Target, a mammalian (Eutheria) SH2 domain-containing protein, possibly a single domain of it: QDGSLLGQPWYSGNCDRRAVESALLRLQKDGAYTVRHSSGPQGSQPLTLAVLLRGHVFNVPIRRLDGGRHYALGREGKNHEELFSSVAAMIQHYAKHPLPLVDRHSGGRQLTCLLFPTKP

Starting design, a 72-residue minibinder: SLSEFDRSVLELFEQFVEAYAGADEEGAKDAVEVLRALKQYVSDEVVEELMRLASRYFGENFKLPPSDSDLQ

Predicted starting complex, target first:
Amino acid sequence: QDGSLLGQPWYSGNCDRRAVESALLRLQKDGAYTVRHSSGPQGSQPLTLAVLLRGHVFNVPIRRLDGGRHYALGREGKNHEELFSSVAAMIQHYAKHPLPLVDRHSGGRQLTCLLFPTKP
Amino acid sequence: SLSEFDRSVLELFEQFVEAYAGADEEGAKDAVEVLRALKQYVSDEVVEELMRLASRYFGENFKLPPSDSDLQ
Repeated sequence: QDGSLLGQPWYSGNCDRRAVESALLRLQKDGAYTVRHSSGPQGSQPLTLAVLLRGHVFNVPIRRLDGGRHYALGREGKNHEELFSSVAAMIQHYAKHPLPLVDRHSGGRQLTCLLFPTKP
Repeated sequence: SLSEFDRSVLELFEQFVEAYAGADEEGAKDAVEVLRALKQYVSDEVVEELMRLASRYFGENFKLPPSDSDLQ
């Protein structure tokens, strides 16, 4: 599993949340992103997609389903959520399909594609 | 007039075509895919501006068929 991710230009392995967020904020390049290990209670959410957009880092959980056969982006609770066979397939999808992100403070929607893979 | 959100959508699309998609036929197909996804978030006026931007970048390689909104 970790071996399949190591060659990806967007995988930040054991880099922790704080280090990832600092690196993205210093880059200041909207659509910069990386995948890191999740920092909280893990259960079915071992990975996190971190995305920089308009001065904020959004942390979106990646859920592993069916013993690792499928992955879903975001929190559980969506009807007919999109499933992916791998994290790589998920990333490729959102490079061409805008990812909606909710700004916590304004409640407003923001959109970005995953434009710039980053490996802090 | 364009909202801040509408402007951000135009900026996203411009960044995509400049940095990611390339100027060839495959890049134009990628741009069509992104534009179709963006239609659901913005007005027809913004869609028209997105189409103009794509046409400037890709020229004859940009072959977006009319959407339902474009046909109204």

The site comprises target Ala95 and Lys96 in a helix; Pro100, Arg109, Leu111 and Thr112 in strands; and Asp30, Arg54, His97, Pro98, Cys113, Leu115 and Phe116 in loops. The binder meets it with helix 1, which includes Phe5, Leu12 and Phe16, and helix 2, which includes its own Asp30, Val34, Leu38 and Tyr41. All structures and statements about binding come from computed models of the interface, with no experiments behind them. Each variant changes one binder residue and is compared with the template, the best design up to that point.

Substituting leucine 38 to glutamine is predicted to weaken binding. In the template, Leu38 rests against target Pro98, whereas the variant cannot be placed on the target with confidence. A polar amide is probably a poor partner for the nonpolar proline ring.

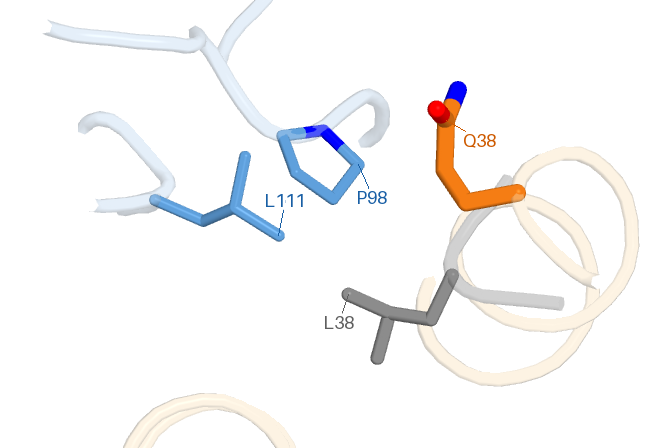
Leucine 38 to glutamine, overlaid on the template's pose near target Pro98 and Leu111, with the old side chain gray, the new one orange and target residues blue. Throughout, dashed lines are the polar contacts of just the one model drawn; the text counts only contacts that most of the models share.

With alanine 19 to arginine, the ranking is essentially unchanged. Both side chains lie against target Phe116, and binder Tyr20 gains a contact with target Leu115. The helix 1 position seems to have room for a long, charged residue without profiting from it, and alanine is kept.

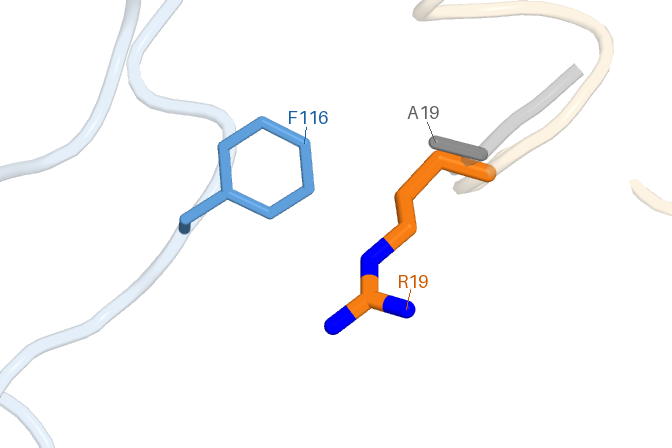
Alanine 19 to arginine, beside target Phe116.

Changing binder aspartate 30 to histidine ranks lower. The aspartate, on helix 2, forms a salt bridge with target Lys96, which a largely neutral imidazole cannot reproduce. That loss may be why no reliable binding mode emerges for the variant.

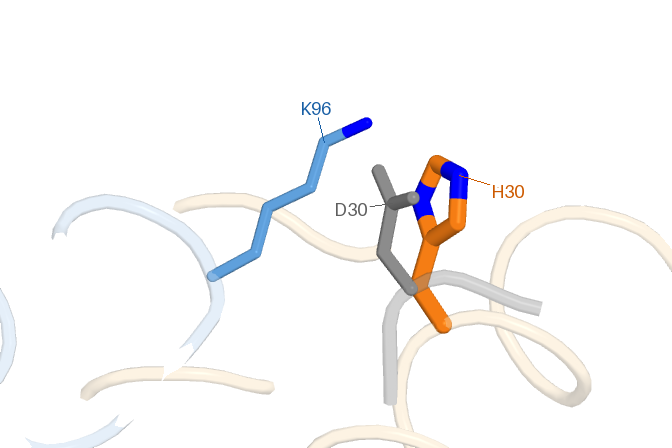
Binder aspartate 30 to histidine, with target Lys96.

Valine 34 to isoleucine is predicted to be tolerated, with no clear gain. Val34 touches target Lys96 and Cys113, while the isoleucine touches Pro98 instead. The extra carbon appears only to trade one set of contacts for another, and the template retains valine.

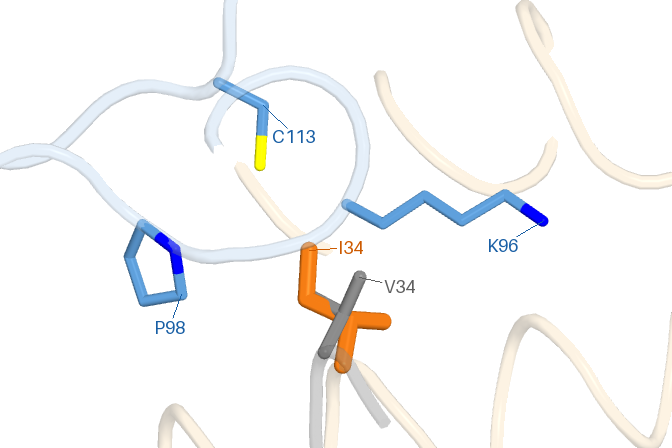
Valine 34 to isoleucine, among target Lys96, Pro98 and Cys113.

The substitution of leucine 38 to glutamate is predicted to diminish binding. As with glutamine, a well-defined complex is no longer obtained. Covering a carboxylate with target Pro98 would strip it of water, and the two results together suggest that this helix 2 position needs a nonpolar side chain.

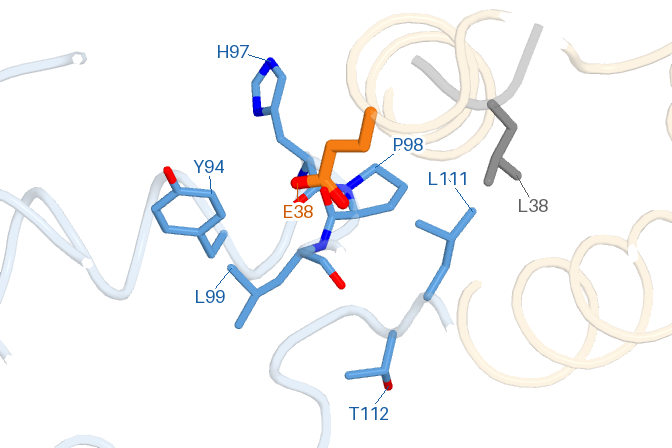
Leucine 38 to glutamate, overlaid on the template's pose near target His97, Pro98, Leu99 and Leu111.

Phenylalanine 5 to arginine is predicted to be damaging. The ring, near the start of helix 1, sits against target Leu111, and with arginine the binder's placement becomes uncertain. Loss of hydrophobic contact is a likely cause, perhaps compounded by positive charge near target Arg109.

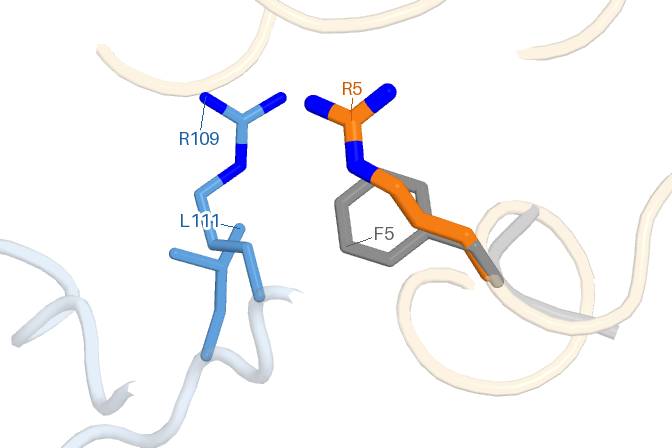
Phenylalanine 5 to arginine, overlaid on the template's pose near target Arg109 and Leu111.

Replacing valine 34 with leucine is predicted to strengthen binding greatly. Where valine meets target Lys96 and Cys113, leucine meets His97, Pro98 and Cys113. Leucine branches farther from the backbone than valine or isoleucine, which may let it fill the space between these loop residues, and it is also better suited to a helix. This variant becomes the template.

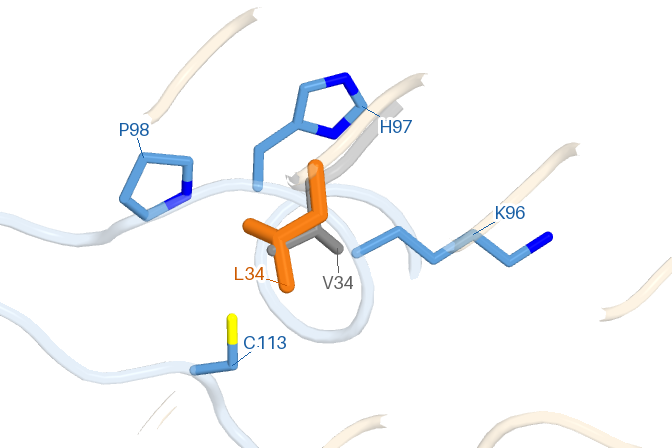
Valine 34 to leucine, among target Lys96, His97, Pro98 and Cys113.

Serine 8 to glutamine ranks about level with the template. The serine, on helix 1, only grazes target Arg54, and glutamine makes fuller contact with it. However, binder Gln15 loses touch with target Leu115, possibly offsetting any benefit. Serine stays.

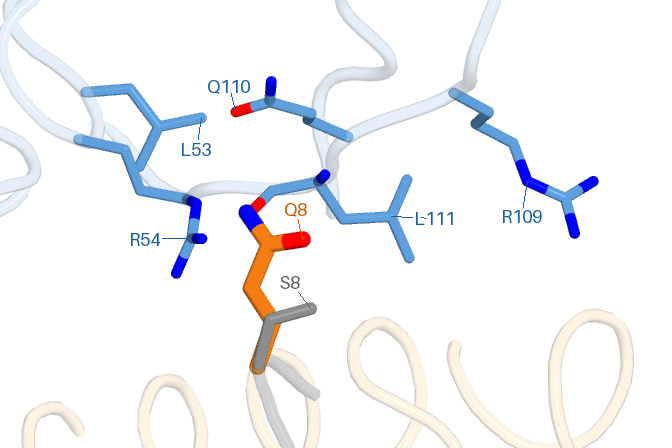
Serine 8 to glutamine, near target Leu53, Arg54, Gln110 and Leu111.

For binder aspartate 30 to glutamate, weaker binding is predicted. The salt bridge to target Lys96 survives, but binder Ala19 parts from target Phe116. Charge alone is thus apparently insufficient, and the longer side chain may shift how the binder sits.

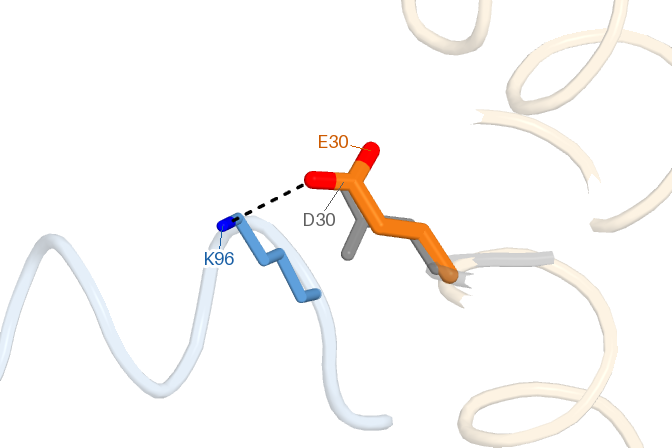
Binder aspartate 30 to glutamate, with target Lys96.

The variant carrying binder aspartate 30 to tryptophan ranks lower. The indole leans on target Lys96 but cannot form a salt bridge. In addition, binder Ala19 separates from target Phe116, and binder Tyr20 from target Ala95 and Lys96. Together with histidine and glutamate, this suggests that the position needs both negative charge and a short side chain.

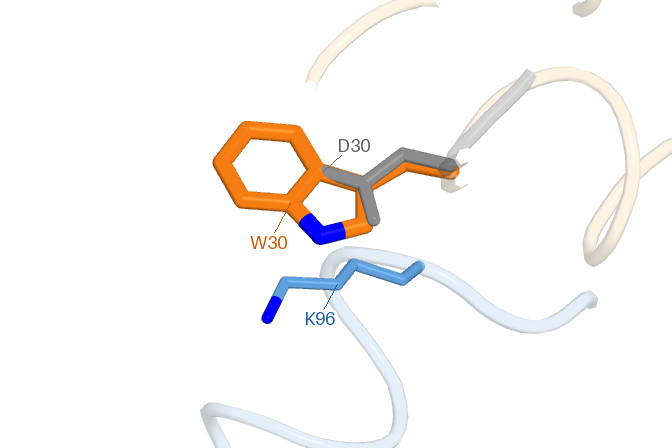
Binder aspartate 30 to tryptophan, with target Lys96.

Alanine 37 to glycine is predicted to be advantageous. The alanine methyl touches target Pro98, which glycine hardly reaches. Binder Leu34 gains target Lys96, while Ala19 loses target Phe116 and Tyr20 loses target Ala95 and Lys96. These contacts do not readily explain the gain, particularly as glycine tends to destabilize helices, although removing the methyl might let helix 2 settle closer. Gly37 joins Leu34 in the template.

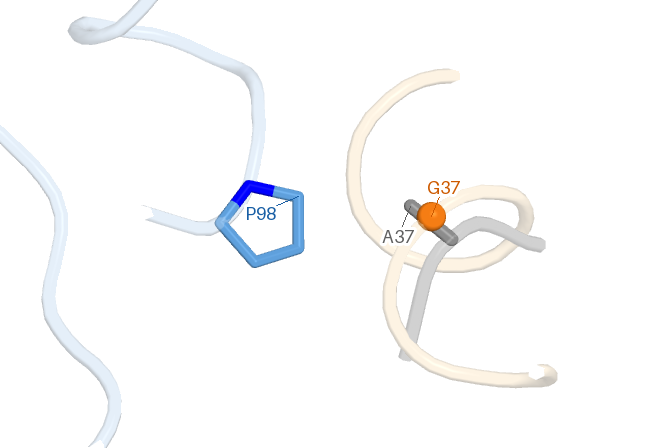
Alanine 37 to glycine, next to target Pro98.

Changing leucine 34 to phenylalanine leaves predicted binding much as it was. The ring keeps leucine's contacts with target Lys96, His97, Pro98 and Cys113, but binder Leu12 loses target Cys113 and binder Tyr41 loses target Pro98. The site seems to accept a larger hydrophobic group at some cost to its neighbors, and leucine is retained.

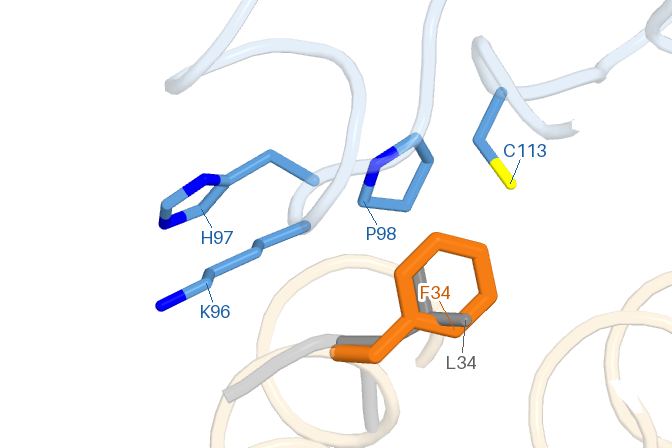
Leucine 34 to phenylalanine, among target Lys96, His97, Pro98 and Cys113.

Leucine 12 to tyrosine is predicted to diminish binding sharply. From helix 1, Leu12 nestles against target Leu111, Thr112 and Cys113, whereas the tyrosine variant has no dependable modelled position. A bulky ring tipped with a hydroxyl probably does not fit this space.

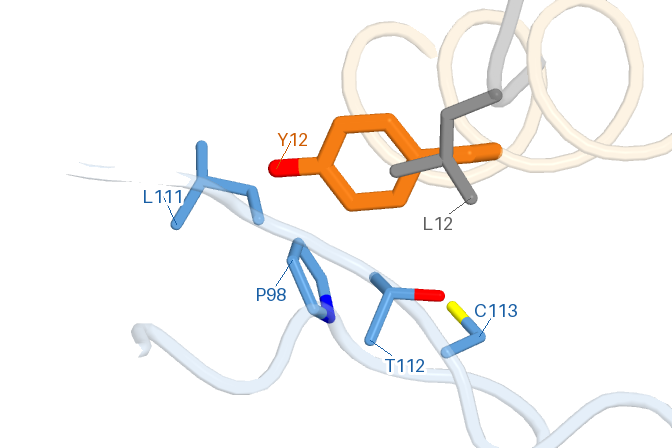
Leucine 12 to tyrosine, near target Pro98, Leu111, Thr112 and Cys113.

Substituting leucine 12 to isoleucine ranks below the template. The isoleucine keeps target Thr112 but exchanges Leu111 and Cys113 for target Asp30 and Leu53. Binder Leu34 also loses target Cys113, and new contacts from binder Phe5 to target Gln110 and binder Ser8 to target Arg54 do not compensate. Because the two residues are isomers, shape appears to matter here as well as size and hydrophobicity.

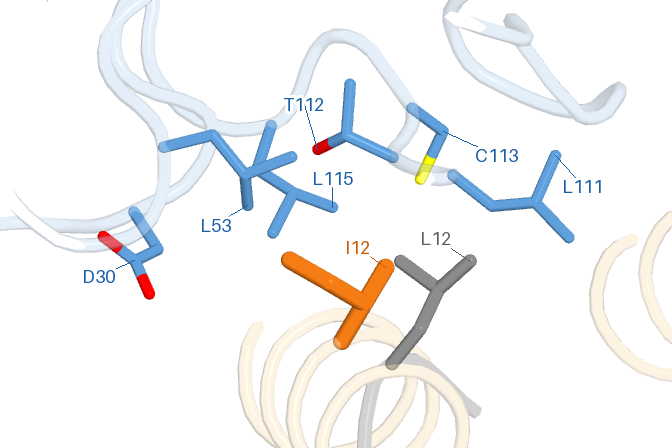
Leucine 12 to isoleucine, among target Asp30, Leu53, Leu111, Thr112 and Cys113.

A large drop in predicted binding accompanies tyrosine 41 to leucine. The tyrosine, on helix 2, spans target Pro98 and Leu111, while leucine only brushes Leu111. Binder Phe16 loses target Lys96, and Leu34 loses Lys96 and His97, as binder Glu4, Phe5 and Ser8 pick up contacts around target Arg109 and Gln110. The pattern suggests that the binder tilts without the reach of the aromatic ring.

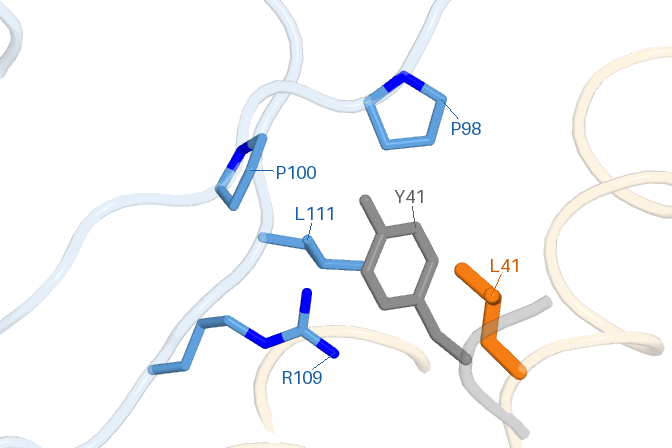
Tyrosine 41 to leucine, near target Pro98, Pro100, Arg109 and Leu111.

Glutamine 15 to arginine is predicted to boost binding. Gln15, on helix 1, contacts target Leu115, and arginine keeps this partner while extending to target Phe116 and Asp30. Its long chain plausibly covers more nonpolar surface and brings positive charge near the target aspartate, although no salt bridge is modelled. Arg15 is adopted into the template.

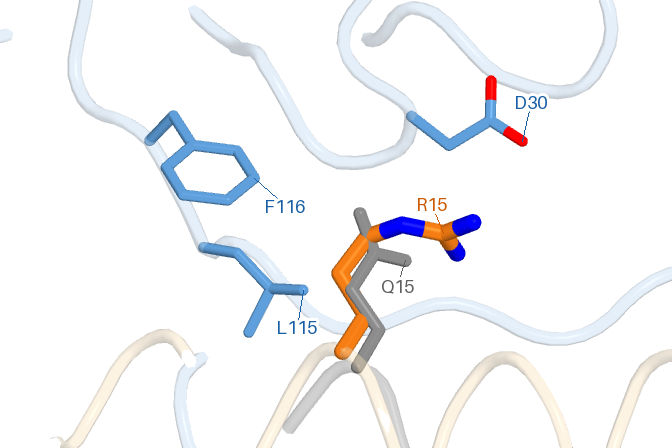
Glutamine 15 to arginine, with target Asp30, Leu115 and Phe116.

The best design overall combines valine 34 to leucine, alanine 37 to glycine and glutamine 15 to arginine. It ranks far above the starting design, and its interface is predicted with confidence.

Final design: SLSEFDRSVLELFERFVEAYAGADEEGAKDAVELLRGLKQYVSDEVVEELMRLASRYFGENFKLPPSDSDLQ

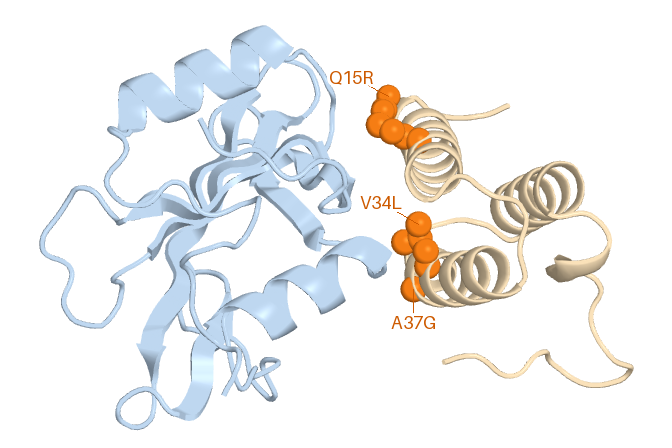
The whole final complex, with the target pale blue, the binder pale orange and side chains that differ from the start as orange spheres.

The predictions favor a closely fitted nonpolar center over target Pro98, Leu111 and Cys113. On the binder, this means leucine at 12 and 38, leucine or phenylalanine at 34, and the aromatic rings of Phe5 and Tyr41, with glycine preferred to alanine at 37. Around that center, they favor a short acidic side chain, binder Asp30, opposite target Lys96, and a long basic one, Arg15, across target Asp30, Leu115 and Phe116. Positions 8 and 19 appear more permissive. The final model also pairs binder Glu4 with target Arg54 in a salt bridge, Glu33 with target His97 in a hydrogen bond, and Phe16 with target Lys96 and Leu115, but no variant tests these binder residues.

The predictions disfavor polar or charged residues at binder position 38, arginine at 5, tyrosine or isoleucine at 12, and leucine in place of the ring at 41. They also argue against longer or uncharged side chains at binder position 30, and against the β-branched valine and isoleucine at 34.